# Shaping a minibinder against a Dyadobacter ester cyclase

A surface that mixes oily and charged side chains poses a double problem: a binder has to cover the hydrocarbon while leaving nearby polar groups either partnered or in water. This site on an ester cyclase from Dyadobacter is such a surface, spread over strands, loops and a helix. The structures and binding effects described here are all computed predictions, not measurements.

Target sequence: MEKKEIIDIANKYMQIWNAGNDGLLLDFASNDLEVEYTHFQKTYQGVEEYRQVLNQTYMSFPDLKIFIDEVQVFENKALVKWTYTGSHLNGILFGVEPAGKKVKVSGLSILDVFNGKVVREYGIVDNLALVLQIGALKM

Starting minibinder, 93 residues: SEPTISEVTVSGNLKVLVEPDNDFELDDDDEDLSVFKILVFEEDDDDDDIRIVAFPQILIKGSKMVVFLNGRRPITVTVTRDGDDISVTITLN

The two are predicted to dock like this:
């Protein structure tokens, strides 16, 4: 696949967070999608398992917006540096009741692209920034 | 007068990148908090493959120090302070 096609797929795949629409996973991700983040306790198998993660995130941050800061391509992979913003409006996160605190949290994802779809995402989220901004960690 | 990372040592095939400071506002109670973020990854010598290993973060407030390990692979992070000089050693278990 050409570099331009991989960048386009990576950008469209990441929009699942902006659209809040479960259907986008089927458009840009393989049904056998594997997702792993360093803070996950397991590798999530398939679009349906990952959809639950998305839905829980939307519940806590109904105004969530994701911004793509940079995309770099090497072979069949896309390295995506991103930032999300949102307000903690619902649900208890890390023992903290929602108080409407605004958050800005960055992360990095490596996407494996195959046959025009993302087949694997491996990533890392700056959750320390999250817990500091919502007040879950006091030093 | 503020803590700074003066040295990072890694073992094996590990590589590190120290991330910039936060660009979000902290509460007034956190004004003397220092946060250091270290991305730990592996590169394959024979191809351009990159694997994220961990994202340890070091919080320093006065004499307190906390290391937040953010990764699935077992690593050991050793942090040594000599005044304001912070040395970090990262090894893969």
């Amino acid at each position: 696949m050409e570099k331009k096609e991989i960048i386009d797929i990576a950008n469209k795949y990441m929009q699942i967070w902006n659209a809040g629409n479960d259907g986008l996973l089927l458009d840009f991700a393989s049904n056998d999608l594997e997702v792993e983040y360093t803070h996950f306790q397991k590798t999530y198998q398939g679009v349906e398992e990952y959809r639950q993660v998305l839905n829980q995130t939307y519940m806590s941050f109904p105004d969530l917006k994701i911004f793509i800061d940079e995309v770099q391509v090497f072979e069949n992979k896309a390295l995506v540096k991103w930032t999300y913003t949102g307000s903690h409006l619902n649900g208890i996160l890390f023992g903290v009741e929602p108080a409407g605190k605004k958050v800005k949290v960055s992360g990095l994802s490596i996407l494996d692209v195959f046959n025009g779809k993302v087949v694997r995402e491996y990533g890392i989220v700056d959750n320390l920034a999250l817990v500091l901004q919502i007040g879950a960690l006091k030093m | 007068s503020e803590p700074t990372i003066s040295e990072v040592t890694v073992s094996g095939n590990l590589k590190v990148l120290v991330e910039p400071d936060n660009d979000f506002e902290l509460d007034d109670d956190d004004e003397d908090l220092s946060v250091f973020k270290i991305l730990v990854f592996e590169e394959d010598d024979d191809d351009d493959d990159i694997r994220i290993v961990a994202f340890p973060q070091i919080l320093i407030k006065g004499s307190k120090m906390v290391v937040f390990l953010n990764g699935r692979r077992p690593i050991t992070v050793t942090v040594t302070r000599d005044g304001d000089d912070i040395s970090v050693t990262i090894t893969l278990n």

Mutations are always in the binder, and target residues are identified as such. Each variant is made from the running best, initially the starting design, and compared with it.

## 1. N22R/D49W

Q: What happens when N22R/D49W alters a loop and strand 4?

A: Predicted affinity is lower, so the starting design stays. N22 has no steady target contact, while D49 forms a salt bridge with target K77. The variant cannot be placed confidently on the target. Losing the charge pair to a bulky, neutral tryptophan is a plausible cause, though the mutations are not tested separately here.

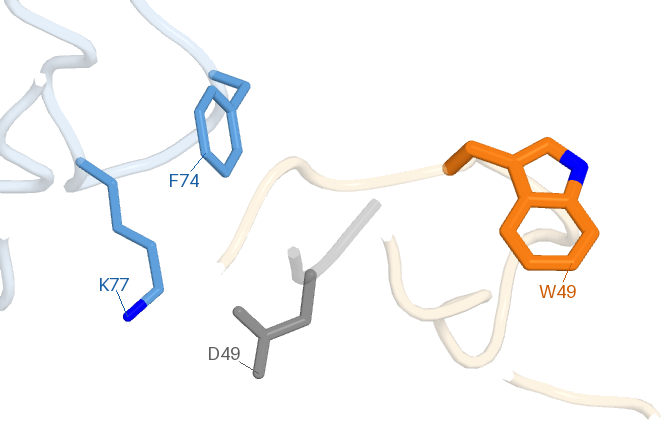
D49W near target F74 and K77, with the variant laid onto the earlier pose, the old side chain gray, the new one orange and target residues blue. These views use one predicted model apiece and draw its polar contacts as dashes; the description keeps to bonds found in a majority of the models.

## 2. D29A/K64I

Q: How does D29A/K64I, which makes two charged side chains nonpolar, fare?

A: The modelled interaction gets weaker, and both mutations are dropped. Loop residue D29 pairs with target K138, whereas K64 on strand 5 only grazes target M139. No reliable pose emerges, but alanine cannot form that salt bridge, which may contribute.

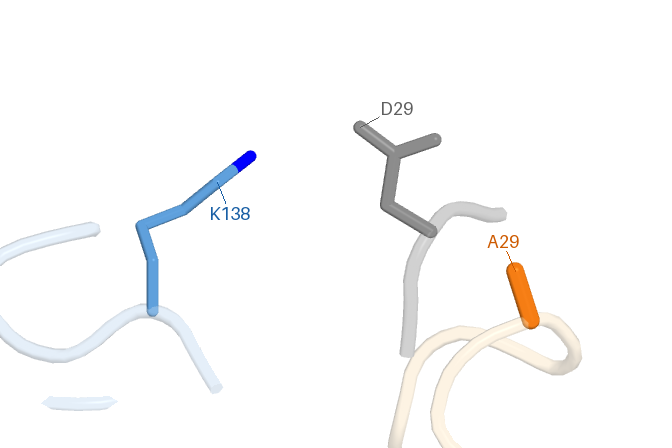
D29A beside target K138, with the variant overlaid on the earlier pose.

## 3. N70Q

Q: What does the extra methylene of N70Q do on strand 5?

A: It makes the modelled interaction stronger, and N70Q joins the running best. N70 hydrogen-bonds to target T38; Q70 instead bonds to target N127 and the backbone of target V125. The amide chemistry is unchanged, so the longer reach probably lets it meet polar partners in a better geometry.

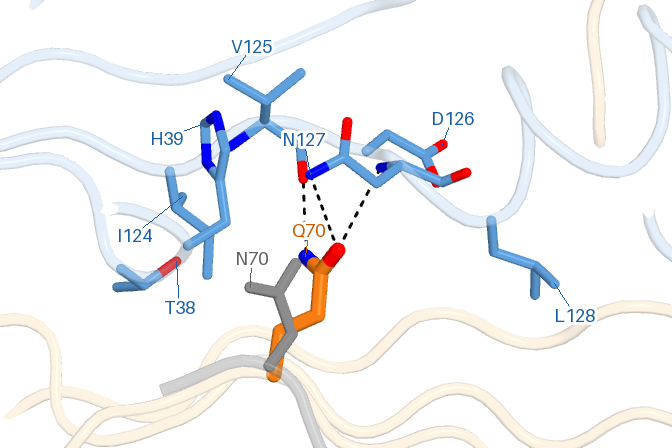
N70Q among target T38, H39 and I124 through L128.

## 4. D27S/D29E

Q: Does rearranging an acidic loop with D27S/D29E matter?

A: Predicted affinity is about the same, and the pair is not kept. In the running best, D27 holds the salt bridge to target K138 and D29 has no lasting partner. In the variant, E29 takes over and S27 is disengaged, while binder I50 loses its packing against target I110. One loop carboxylate seems able to substitute for another.

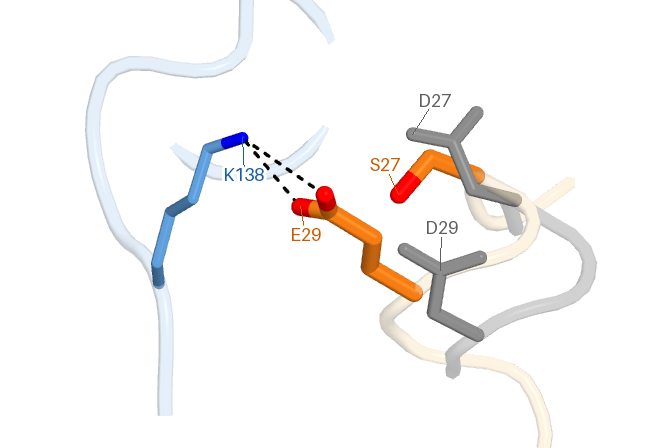
D27S and D29E beside target K138.

## 5. L33I

Q: What follows from L33I, an exchange of isomers in a loop?

A: A weaker modelled interaction follows, so leucine stays. L33 rests against L132 on the target helix, and the variant's contacts are uncertain. Both side chains are equally large and hydrophobic, which points to shape: isoleucine branches closer to the backbone and may fit this spot less well.

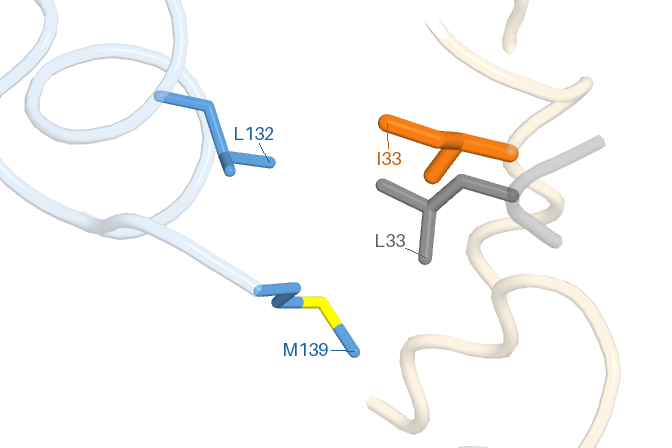
L33I near target L132 and M139.

## 6. F24V/R72L

Q: How does the binder respond to the loop mutations F24V/R72L?

A: Its predicted affinity falls, and neither is retained. F24 covers target A129, L132 and Q133, while R72 lies against target E36 and forms a salt bridge with it. The variant has no dependable pose. Valine offers less surface and leucine has no charge, so either could be responsible.

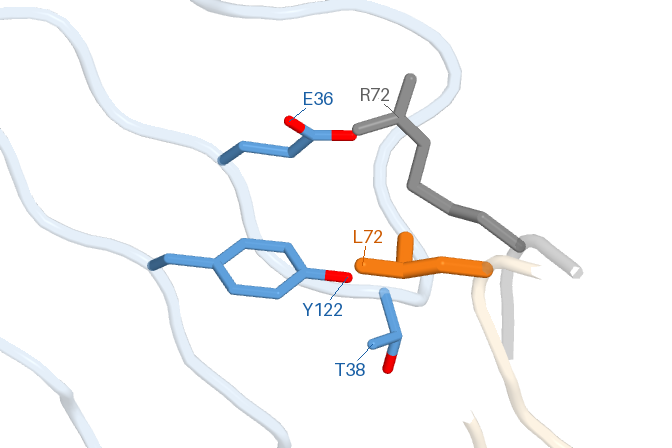
R72L near target E36, T38 and Y122, with the variant placed on the earlier pose.

## 7. K37N/L39I

Q: What is the effect of K37N/L39I on strand 3?

A: Predicted affinity is higher, and both mutations carry forward. K37 packs against target D126 and forms a salt bridge there, whereas N37 has no steady contact. I39 touches target I124, as L39 does. Elsewhere, binder F24 loses target L132 and binder I50 loses target I110. These contacts do not explain the gain, and neither mutation can be credited alone.

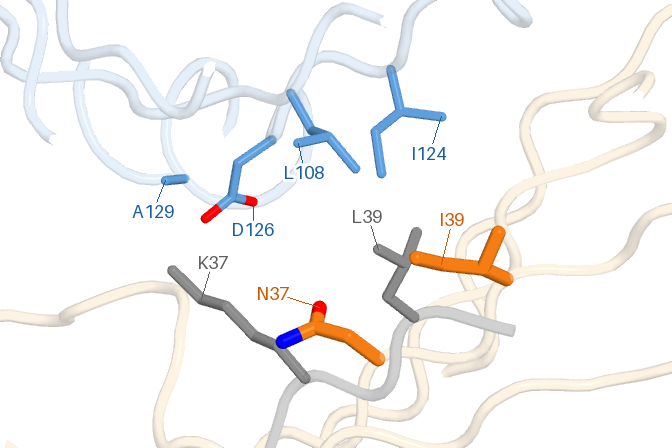
K37N and L39I with target L108, I124, D126 and A129.

## 8. Q57N

Q: What happens when Q57N shortens an amide side chain on strand 4?

A: The modelled interaction weakens, so Q57 remains. Glutamine hydrogen-bonds to target D126 and packs against target L128; asparagine keeps only the packing. It is probably too short to make the bond. New contacts from binder I50 to target F74 and from binder K64 to target M139 do not compensate, and binder R72 also loses touch with target K42.

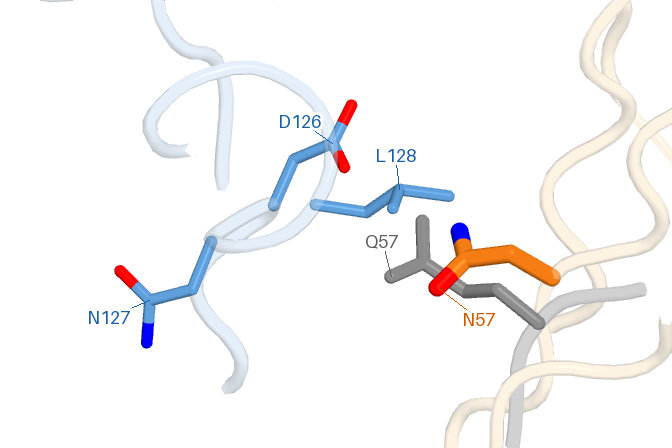
Q57N beside target D126, N127 and L128.

## 9. E25H/Q57E

Q: How does E25H/Q57E, removing a loop acid and adding one to strand 4, turn out?

A: Predicted affinity is far lower, and the variant is discarded. E25 has no stable target partner, while Q57 engages target D126 and L128. The new pose is unreliable, but glutamate at 57 would put a negative charge beside the target's aspartate and could not donate the hydrogen bond. That makes Q57E the likelier cause, without clearing E25H.

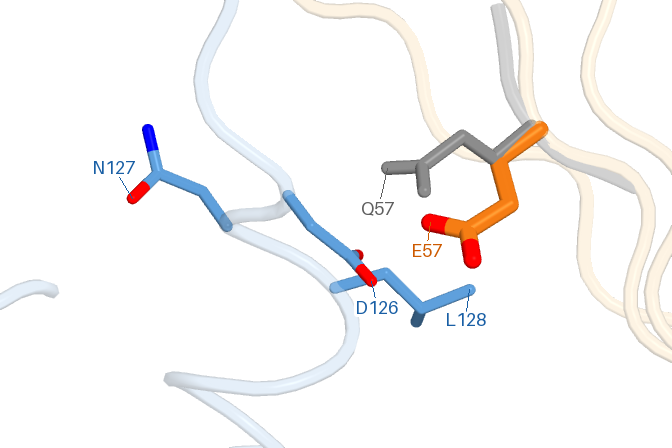
Q57E near target D126, N127 and L128, with the variant superimposed on the earlier pose.

## 10. F68I/R72Q

Q: What does F68I/R72Q do to strand 5 and the following loop?

A: The modelled interaction becomes much weaker, leaving the running best unchanged. F68 lies against target N127, L128 and V131. R72 packs with target E36 and K42, forms a salt bridge to the former and hydrogen-bonds to target T43. The replacements cannot be located with confidence; losing the broad ring, the positive charge or both may account for the drop.

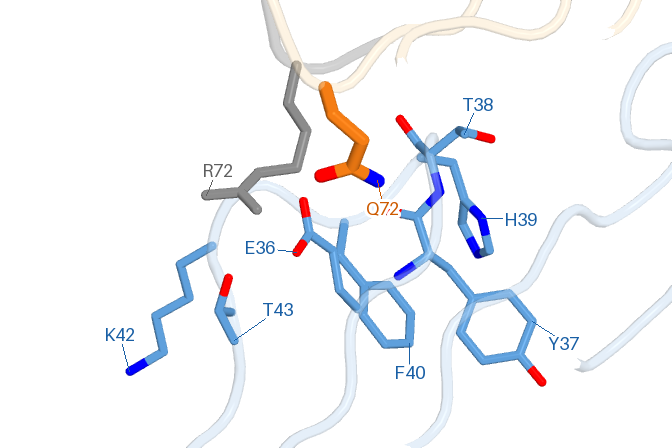
R72Q near target E36, K42, T43 and their neighbors, with the variant laid onto the earlier pose.

## 11. D48I/F55W

Q: What comes of adding hydrophobic bulk to strand 4 through D48I/F55W?

A: Predicted affinity goes down, and neither mutation is kept. D48 sits near the like charge of target E75, which I48 merely brushes. F55 contacts target T38 and I124, while W55 spreads over target G107, I124, V125 and D126. Binder I39 shifts from target I124 to L108, and binder R72 loses target K42. Binder I50 gains target F74, and binder K61 bonds to the backbone of target M139. The larger ring may disturb the surrounding fit, but the contacts give no clear explanation.

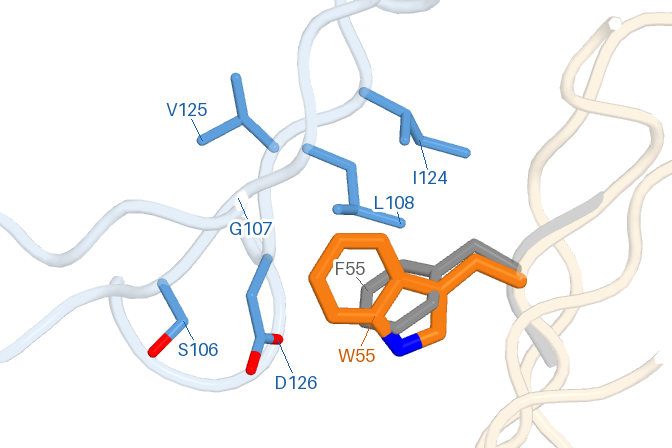
F55W among target S106 through L108 and I124 through D126, with the old binder laid onto the new pose.

## 12. N37K/K61L

Q: How does N37K/K61L, restoring one lysine and removing another, compare?

A: Its modelled interaction is far weaker, so it is set aside. N37 on strand 3 has no persistent contact, and K61 on strand 4 leans against target M139. Without a trustworthy pose for the variant, the loss cannot be traced to either position.

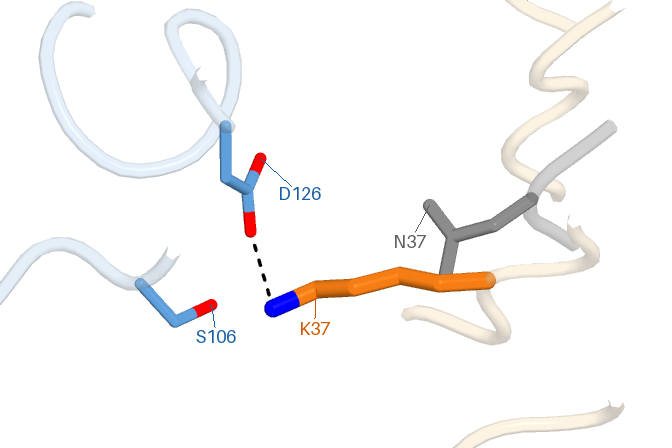
N37K near target S106 and D126.

## 13. D48K/A54G

Q: What results from D48K/A54G, a charge reversal and a lost methyl group on strand 4?

A: The modelled interaction gets stronger, making this the running best. K48 packs against target E75 where D48 brings a like charge close. A54 only skims target T38, and G54 has no steady contact. Binder I39 gains target L108 and binder I50 gains target F74 and L79, although binder V66 and R72 lose target M139 and K42, respectively. Better charge matching is a reasonable inference, but glycine may also help the strand settle.

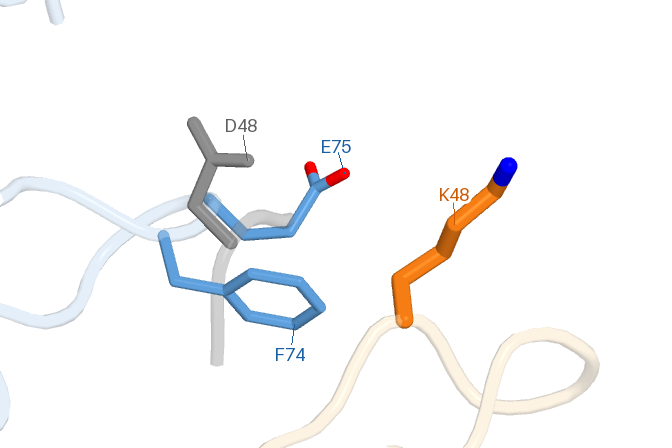
D48K beside target F74 and E75, with the old binder overlaid on the new pose.

## 14. N22R

Q: What does the loop mutation N22R do by itself?

A: Predicted affinity is far higher, and R22 is carried forward. Neither asparagine nor arginine touches the target steadily, so direct contacts do not explain this. An effect on the shape or overall charge of this acidic loop is possible. The result also casts suspicion on D49W in variant 1, although the surrounding design differs.

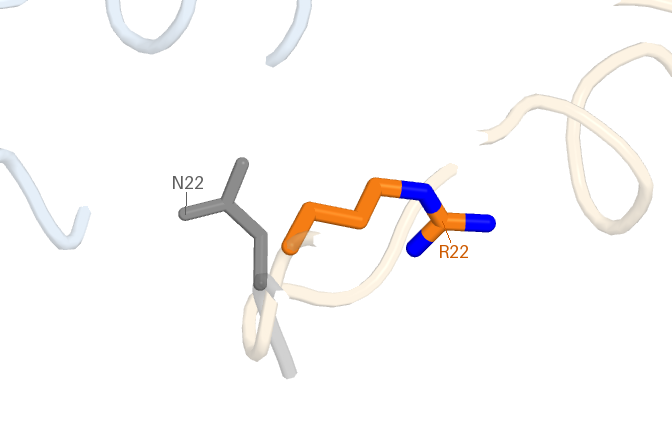
N22R, with no target residue close enough to be drawn.

## 15. Q57N

Q: How does Q57N behave in the updated running best?

A: The modelled interaction is much weaker, and glutamine stays. N57 touches target D126 but lacks Q57's hydrogen bond to it and its packing against target L128. Binder L17 and F41 lose target K81 and L108, respectively, while binder K64 gains target M139. The missing hydrogen bond is shared with variant 8, supporting the idea that reach matters here.

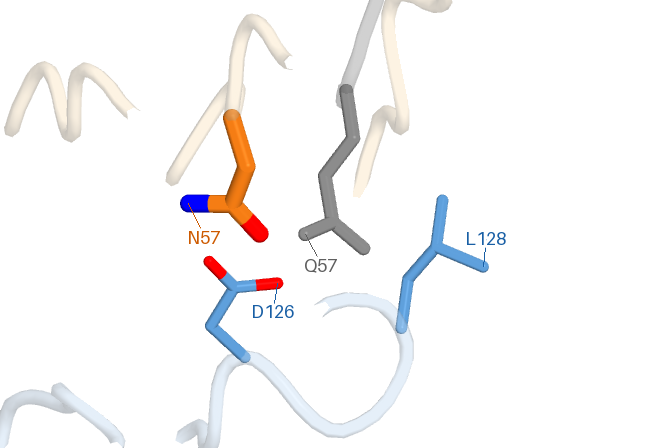
Q57N with target D126 and L128.

## 16. N37K/V53I

Q: What happens with N37K/V53I on strands 3 and 4?

A: Lower predicted affinity rules the pair out. In the running best, N37 now hydrogen-bonds to target D126. K37 forms a salt bridge there and a hydrogen bond to target S106, while position 53 has no steady contact in either form. Binder F41 and I50 lose their packing on target L108 and L79, respectively, which may outweigh the new polar contacts.

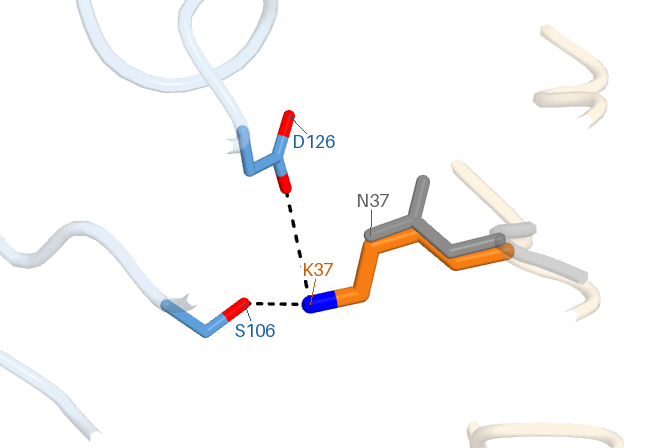
N37K beside target S106 and D126.

## 17. S34Q/N37K

Q: And with S34Q/N37K, both on strand 3?

A: The modelled interaction again gets weaker, and the running best stands. Neither S34 nor Q34 engages the target consistently. K37 once more replaces the hydrogen bond to target D126 with a salt bridge and bonds to target S106. The same packing by binder F41 and I50 disappears, as does that of binder L17 on target K81. The repetition suggests that lysine disturbs the wider fit, though it is not tested alone.

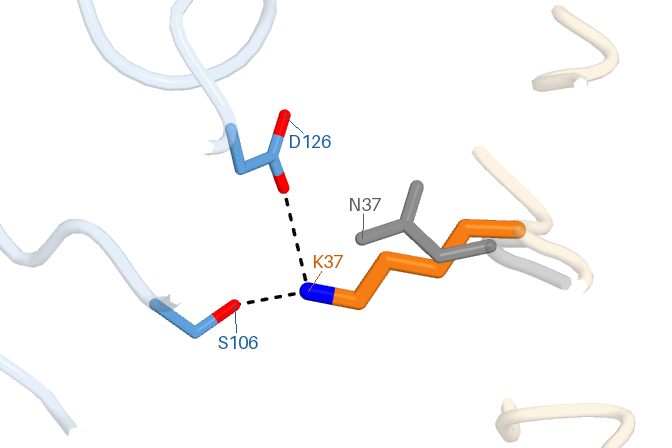
N37K with target S106 and D126.

## 18. N37K/Q57N

Q: What if N37K/Q57N changes these neighbors of target D126 together?

A: Predicted affinity drops sharply, and neither mutation is adopted. N37 and Q57 each hydrogen-bond to target D126, and Q57 also rests on target L128. The variant yields no convincing pose. Disrupting the amides around that aspartate is a likely reason, although Q57N alone already causes a large predicted loss.

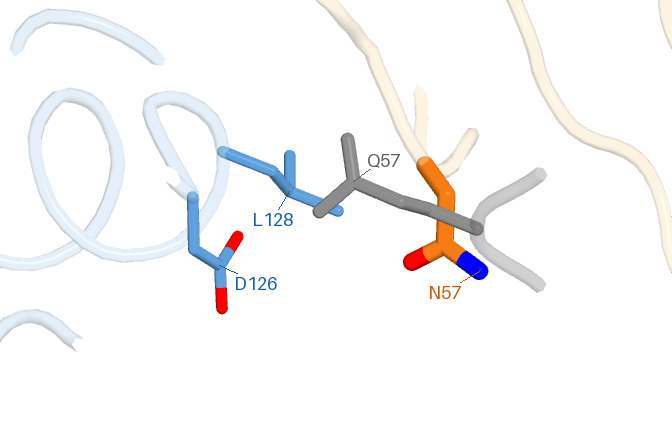
Q57N near target D126 and L128, with the variant placed on the earlier pose.

## The final design

Variant 14 is the overall best, with far higher predicted affinity than the start. It carries N22R/K37N/L39I/D48K/A54G/N70Q.

Final sequence: SEPTISEVTVSGNLKVLVEPDRDFELDDDDEDLSVFNIIVFEEDDDDKDIRIVGFPQILIKGSKMVVFLQGRRPITVTVTRDGDDISVTITLN

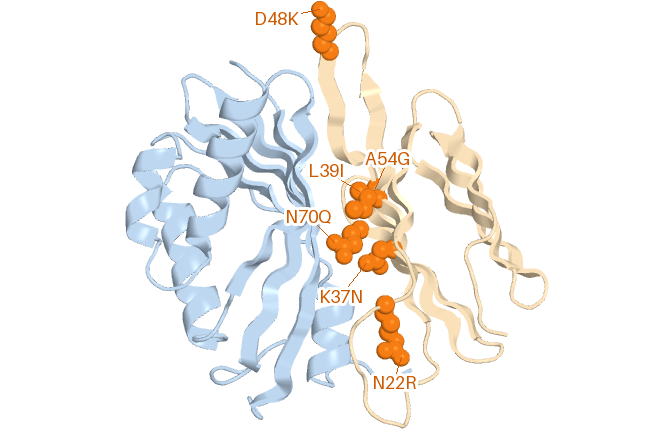
The whole final complex, with the target pale blue, the binder pale orange and side chains that differ from the start as orange spheres.

## What this target wants from a binder

The predictions favor neutral amides of suitable length around target D126. Binder Q57 and N37 hydrogen-bond to it, while binder Q70 finally bonds to target T38 and the backbone of target V125. Single mutations support glutamine over asparagine at both 57 and 70; the case for N37 rests on paired changes.

Hydrophobic side chains carry much of the remaining modelled interface. Binder I39, F41, I50, I52 and F55 cover the target strands around F74, L79, L108 and I124. Binder F24, L26, L33, L59 and F68 meet the target helix around L128 and L132.

At the edges, the models favor complementary charges: binder K48 by target E75, binder D49 by target K77, binder R72 by target E36, and a loop acid by target K138. They also strongly favor binder R22, despite its lack of a steady contact.

The predictions argue against shortening Q57 or replacing L33 with isoleucine. Less directly, they discourage an acid at 57, lysine at 37, tryptophan at 49 or 55, smaller residues at 24 and 68, and removing the charge at 61 or 72. A new salt bridge is best judged together with the packing that is lost around it.